# Designing a minibinder for a Kribbella sigma-24 subunit

The target is an ECF-subfamily sigma-24 subunit of RNA polymerase from Kribbella, or possibly one domain of it.

Target sequence: MPPGARDHFVEFVVARQSRWLRTAYLLCNDRQLAEDVVQQSLEKLYVVWPKVVAADSPDAYVRKTILNVYLSETRRMWRRRERSSDDPTAGAVETVDASLDDRIDLARALSRLPRRQRMVLILRFAEDLSVTETAAVMGCAEGTVKAHTAAALRALRKTIEFELQGVGR

Starting binder, 78 residues: SSKSKNSPHDFDLDEVKRLGEELLAGGLSPEEKSEKKNKLLFLLYNMIKFIMDYPDSPKAKEAEEKGLDYALKVVFQV

Backbone model:
Amino acid sequence: MPPGARDHFVEFVVARQSRWLRTAYLLCNDRQLAEDVVQQSLEKLYVVWPKVVAADSPDAYVRKTILNVYLSETRRMWRRRERSSDDPTAGAVETVDASLDDRIDLARALSRLPRRQRMVLILRFAEDLSVTETAAVMGCAEGTVKAHTAAALRALRKTIEFELQGVGR
Amino acid sequence: SSKSKNSPHDFDLDEVKRLGEELLAGGLSPEEKSEKKNKLLFLLYNMIKFIMDYPDSPKAKEAEEKGLDYALKVVFQV
Repeated sequence: MPPGARDHFVEFVVARQSRWLRTAYLLCNDRQLAEDVVQQSLEKLYVVWPKVVAADSPDAYVRKTILNVYLSETRRMWRRRERSSDDPTAGAVETVDASLDDRIDLARALSRLPRRQRMVLILRFAEDLSVTETAAVMGCAEGTVKAHTAAALRALRKTIEFELQGVGR
Repeated sequence: SSKSKNSPHDFDLDEVKRLGEELLAGGLSPEEKSEKKNKLLFLLYNMIKFIMDYPDSPKAKEAEEKGLDYALKVVFQV
């Protein structure tokens, strides 16, 4: 391994880890799952770090890694929770923390959306991807991205309206 | 075709940009950040509603091109 490669990995992670955790939390609406997704992603990236830095976009490589880990973990957890139960919604008790309160409101709103609509909003607006880039990441047509974006914005408006009624105007 | 853009509570693209800059810069107290983020969420709600209600208007197109993406990006990143 080249001199300083380990230090470059650590510096890269330290500079970006909070953003990755925020993105994972918006996807998961579950602090423990978001932390697990980021941790697994970092382990995978460390193993192949020379390949990541040689890529055309190391940030895009990391994003794809995080998304793939998220989808794998969500598929596994979705199977465990497919049983008929209202406990998942009742058990979504939020931890009260000033910084988490701000993110919990948006993450709570996003959790009401179907997964693909939530992913499209996060890729488009948290990660600043174009429709074309989002379609490439999700492995779907641009028309599908546009349809999910439109539906997700419609749903997000309703959830923001609900939150505004709770805060007052 | 008379559309009320003069409602004091609809949205103002300059205010969206100012709130976004303040939120992204950091250094706000938790109370200040919450107040400004809630105000930006209110502007975002009005903007989305206006775009949906008047999709062919030049003002809806301007809001969609210059304000909507920015407001969404700020609230997702803050």

All structures and binding effects here are computed and would need confirming by experiment.

The binder starts with its second and third helices against the target. On helix 2, binder L41, F42, L44, Y45, I48 and M52 line the target's stretch from R154 to L164. On helix 3, binder D69, L72 and K73 gather around target F125, and K73 forms a salt bridge with target D128. Binder F76 sits among target L106, L110, L121, I122, F125 and A126, while Q77 hydrogen-bonds to target R22 and F125.

Each variant makes one edit to the working design, the best so far, and is compared with it.

## K33→P

What happens when proline replaces lysine in the binder's helix 2?

Prediction: The modelled interface deteriorates sharply, and K33 stays. Neither residue makes steady contact with the target, so the cause is probably structural. Proline lacks the backbone NH that a helix uses for hydrogen bonding and may distort this one.

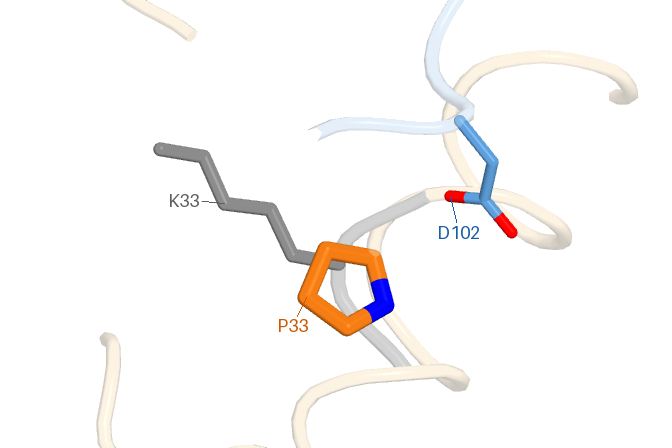
K33→P near target D102, with the old side chain gray, the new one orange and target residues blue, as in all the close-ups. In every panel, a dashed line is a polar contact in that particular model; the text follows the consensus of the predictions, so the two can differ.

## F76→M

How does methionine compare with phenylalanine at this helix 3 position?

Prediction: The modelled interface improves, and M76 enters the working design. Methionine keeps the ring's contacts with target L110, L121, F125 and A126, gives up L106 and I122, and reaches L26. Its backbone also hydrogen-bonds to target R22. A flexible, unbranched chain may fit this hydrophobic pocket more comfortably than a rigid ring.

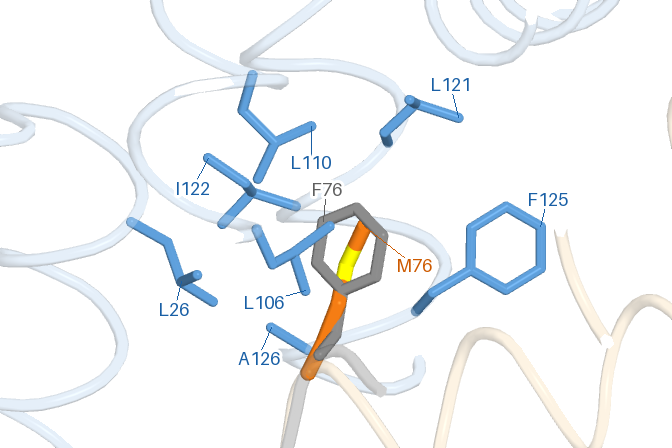
F76→M among target L26, L106, L110, L121, I122, F125 and A126.

## N38→T

What follows from exchanging asparagine for threonine in helix 2?

Prediction: The modelled interface deteriorates, so N38 remains. Asparagine hydrogen-bonds to the backbone of target I104, whereas threonine only grazes R103 and I104. The bond from binder M76 to target R22 also disappears. Threonine is polar too, but seems too short to replace the amide against this target loop.

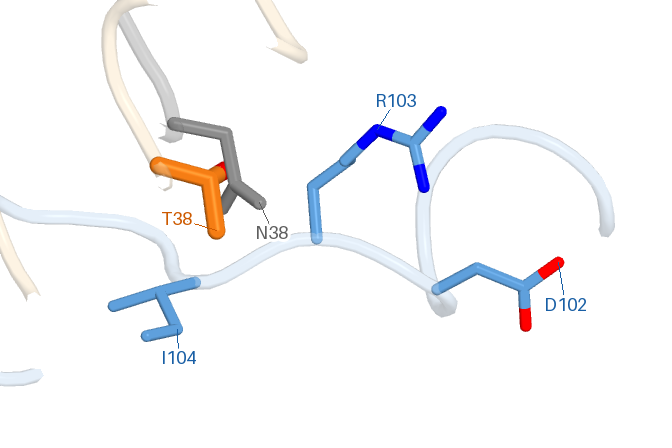
N38→T beside target D102, R103 and I104.

## L68→Y

How does the design fare with tyrosine for this helix 3 leucine?

Prediction: A large deterioration of the modelled interface leaves L68 in place. Leucine only brushes target L153, while tyrosine rests against L153 and R157 and hydrogen-bonds to the L153 backbone. Elsewhere, however, binder Y45 loses target R157, L72 loses L153, and M76 loses its bond to R22. The ring appears to win its contacts by displacing its neighbors.

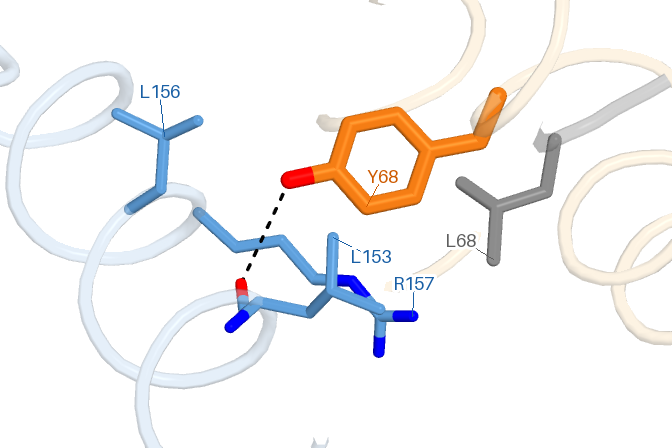
L68→Y with target L153, L156 and R157.

## M76→Y

What does tyrosine do in place of the methionine on helix 3?

Prediction: The modelled interface deteriorates greatly, and M76 is kept. Methionine occupies the pocket around target L110, L121 and F125, but the tyrosine variant has no reliable placement. Since phenylalanine is accommodated here, the added hydroxyl is a plausible culprit: it needs extra room and a polar partner.

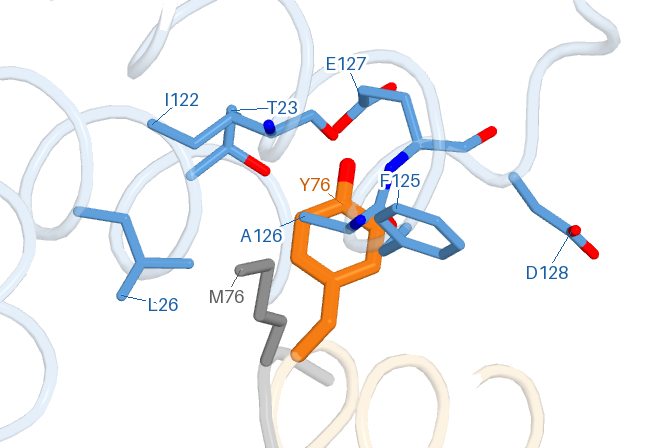
M76→Y laid onto the earlier design's pose, with target T23, L26, I122, F125, A126, E127 and D128.

## L72→R

What is the effect of arginine at this leucine position in helix 3?

Prediction: There is a steep deterioration in the modelled interface, so L72 stays. Leucine lies against target F125 and L153. With arginine, the binder cannot be positioned with confidence, probably because a long, charged side chain is costly to bury between hydrophobic residues.

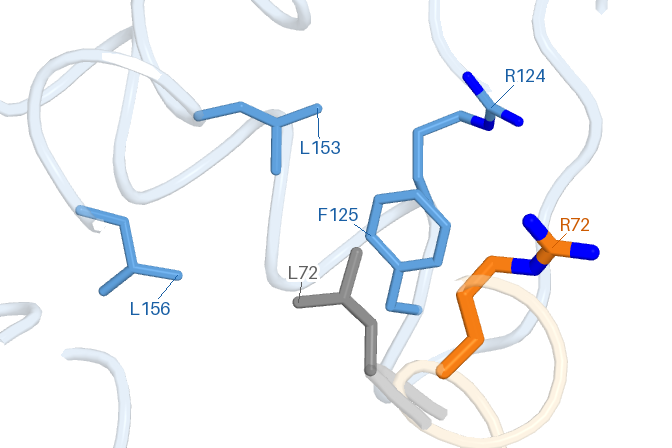
L72→R laid onto the earlier design's pose, with target R124, F125, L153 and L156.

## K37→R

What comes of swapping one positive side chain for another in helix 2?

Prediction: The modelled interface deteriorates markedly, and the working design retains K37. Lysine has no steady target contact in this design. Arginine skims target D102 and L106, and binder Y45 gains a hydrogen bond to target E161. These contacts do not explain the decline.

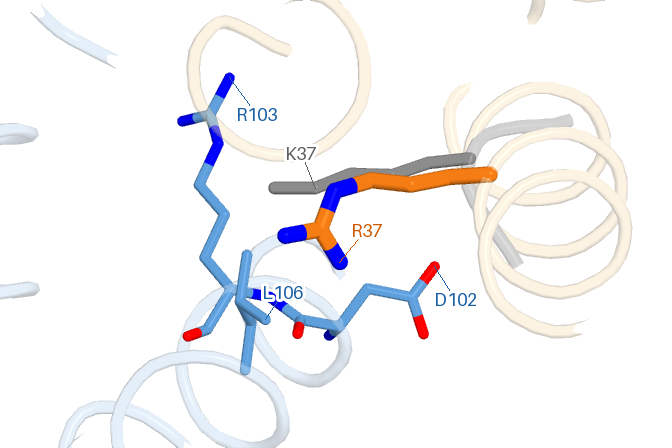
K37→R near target D102, R103 and L106.

## K73→E

How does the design respond to a charge reversal on helix 3?

Prediction: The modelled interface deteriorates heavily, so K73 is retained. Lysine lies along target F125 and forms a salt bridge with D128. The glutamate variant yields no dependable pose, consistent with replacing that attraction by repulsion between two acids.

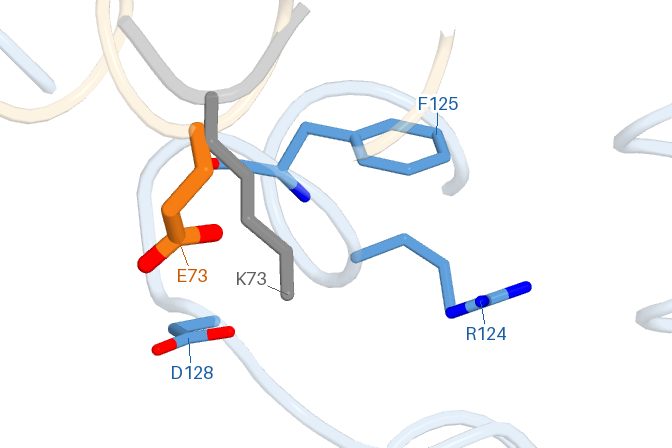
K73→E laid onto the earlier design's pose, with target R124, F125 and D128.

## L41→Y

What changes when this helix 2 leucine becomes tyrosine?

Prediction: Tyrosine makes the modelled interface deteriorate substantially, and L41 stays. In the working design, leucine nestles against target I104 and L106. Tyrosine keeps L106 and reaches I160 but loses I104. Its broad ring may suit the space less well than a compact aliphatic chain.

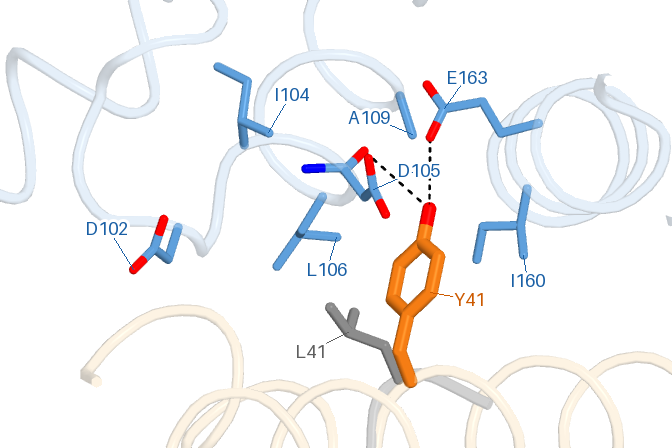
L41→Y with target D102, I104, D105, L106, A109, I160 and E163.

## V78→I

What happens when the binder's C-terminal valine grows into isoleucine?

Prediction: The modelled interface deteriorates by a wide margin, leaving V78 in the working design. Valine makes only glancing contact with target R22, and isoleucine has no steady partner. So small a contact change does not account for so large an effect.

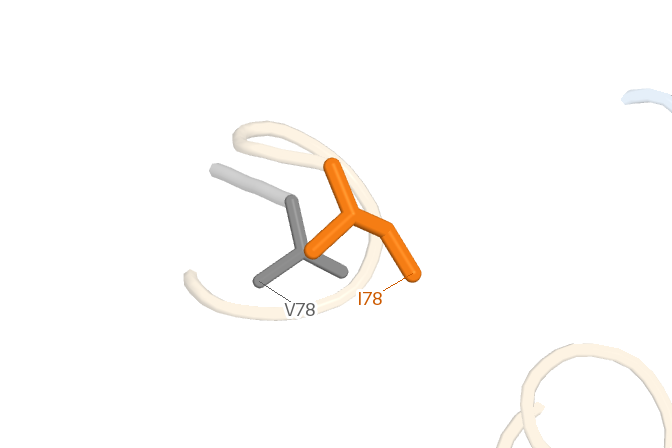
V78→I, with no target residue close enough to be drawn.

## L41→F

How does phenylalanine compare with leucine at this helix 2 position?

Prediction: A pronounced deterioration of the modelled interface means L41 is kept. Phenylalanine preserves leucine's contacts with target I104 and L106 and adds I160. Binder M76 gains target L106, but L72 loses L153. Both aromatic replacements fare poorly, which suggests that ring bulk, with or without a hydroxyl, disturbs the fit.

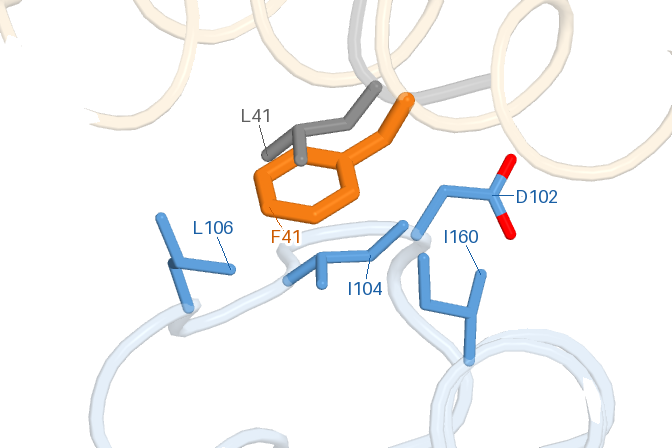
L41→F among target D102, I104, L106 and I160.

## D69→F

What follows when phenylalanine replaces aspartate on helix 3?

Prediction: The modelled interface deteriorates severely, and D69 remains. Aspartate rests on target F125. Phenylalanine touches R124 as well, and the binder shifts. Binder L44 gains target I160, and I48 and L68 gain L153, but L41 loses I104, L72 loses L153, and M76 loses its bond to R22. The ring seems to push the binder into a less favorable arrangement.

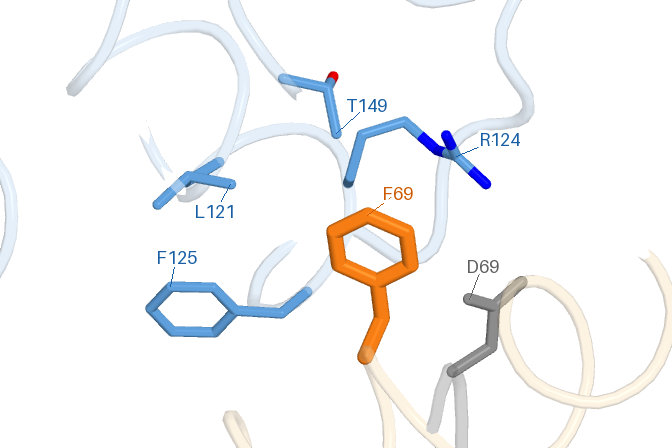
D69→F beside target L121, R124, F125 and T149.

## M52→N

What does asparagine do in place of this helix 2 methionine?

Prediction: The modelled interface undergoes a major deterioration, so M52 stays. Methionine lies against target R154, while asparagine hardly reaches R154 or R157. Arginine has a nonpolar stem, which a long hydrophobic chain probably covers better than a short amide can.

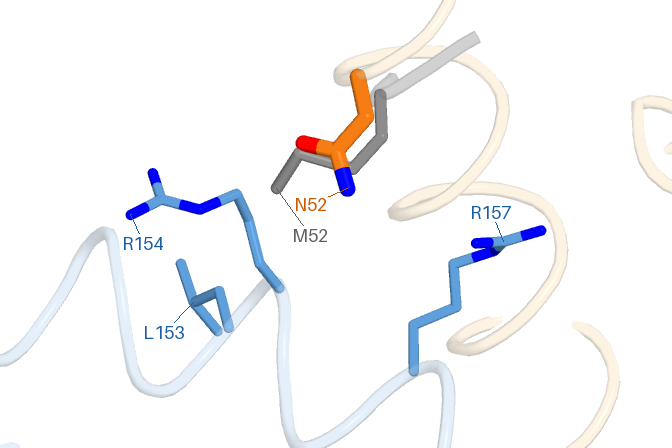
M52→N with target L153, R154 and R157.

## Y45→L

How does the design fare with leucine for this helix 2 tyrosine?

Prediction: With leucine the modelled interface deteriorates considerably, and Y45 is retained. Tyrosine spans target R157, I160, E161 and L164, whereas leucine holds only R157 and I160. This surface appears to need the ring's reach and its mix of polar and nonpolar character.

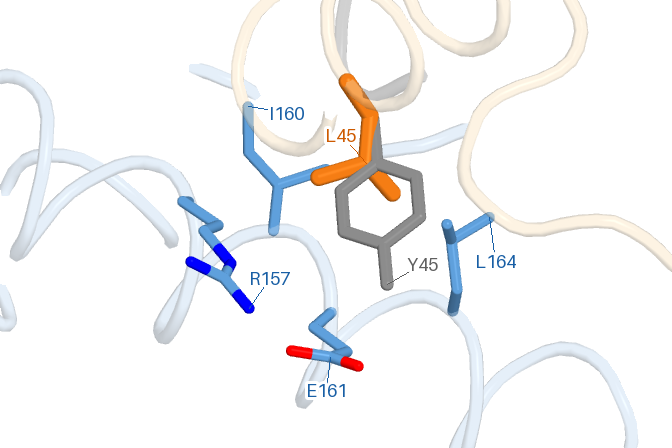
Y45→L against target R157, I160, E161 and L164.

## M76→I

What is the effect of isoleucine at this methionine position in helix 3?

Prediction: The modelled interface deteriorates drastically, so M76 stays. Methionine reaches target L26, L110, L121, F125 and A126, but the isoleucine variant has no trustworthy pose. Hydrophobicity alone seems insufficient. Unlike methionine and phenylalanine, isoleucine branches next to the backbone and may not extend far enough into the pocket.

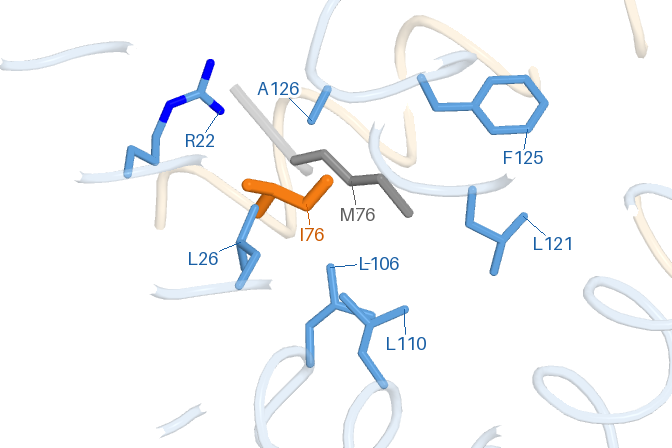
M76→I with target R22, L26, L106, L110, L121, F125 and A126.

## I48→T

What comes of exchanging isoleucine for threonine in helix 2?

Prediction: The result is a strong deterioration of the modelled interface, and the edit is dropped. Both residues lie against target R157, so the contacts alone offer no explanation. The smaller, more polar threonine may bury less nonpolar surface.

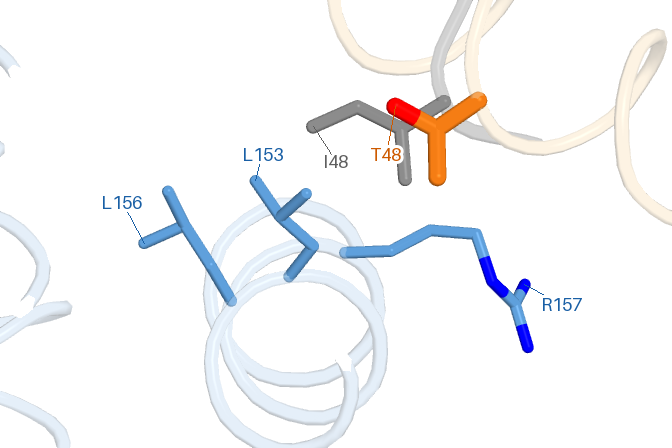
I48→T near target L153, L156 and R157.

## I48→L

What comes of exchanging the same isoleucine for leucine?

Prediction: The modelled interface improves, and L48 joins the working design. Leucine keeps target R157 and also reaches L153. Binder M52 gains L153 too, Y45 hydrogen-bonds to target E161, and a close approach between the positive charges of binder K49 and target R157 is relieved. Leucine branches farther from the backbone than isoleucine or threonine, which may let this helix settle more snugly.

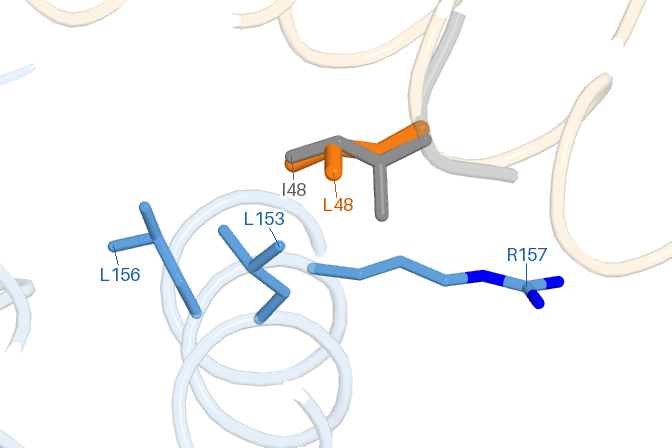
I48→L near target L153, L156 and R157.

## The resulting design

The best design overall carries F76→M and I48→L. Its modelled interface is greatly improved over the start and is predicted with confidence.

Final sequence: SSKSKNSPHDFDLDEVKRLGEELLAGGLSPEEKSEKKNKLLFLLYNMLKFIMDYPDSPKAKEAEEKGLDYALKVVMQV

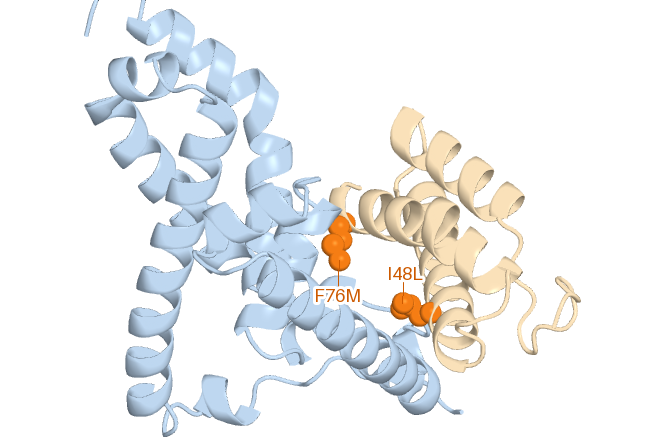
The whole final complex, with the target pale blue, the binder pale orange and the side chains that differ from the start as orange spheres.

## What this target wants from a binder

The predictions favor hydrophobic side chains of particular shapes. On binder helix 3, these are a flexible methionine at 76 for the pocket of target L26, L110, L121, F125 and A126, and leucine at 72 against F125 and L153. On helix 2, they are leucine at 41 against target I104 and L106, leucine at 48 against L153 and R157, and a long methionine at 52 along L153, R154 and R157. Binder Y45 supplies a broad ring across target R157 to L164 and a hydrogen bond to E161.

Around this core, the predictions favor an amide at binder 38 for the target I104 backbone and a positive charge at 73 for target D128. The final model also has a salt bridge from binder D53 to target R157 and hydrogen bonds from Q77 to R22 and F125, though no variant tests these.

The predictions disfavor aromatic rings at binder 41, 68 and 69, even when they add contacts, along with tyrosine or isoleucine at 76, arginine at 72, glutamate at 73, leucine at 45 and small polar residues at 48 and 52. They also argue against proline at 33 and, for reasons the contacts leave open, the mild-looking edits K37→R and V78→I.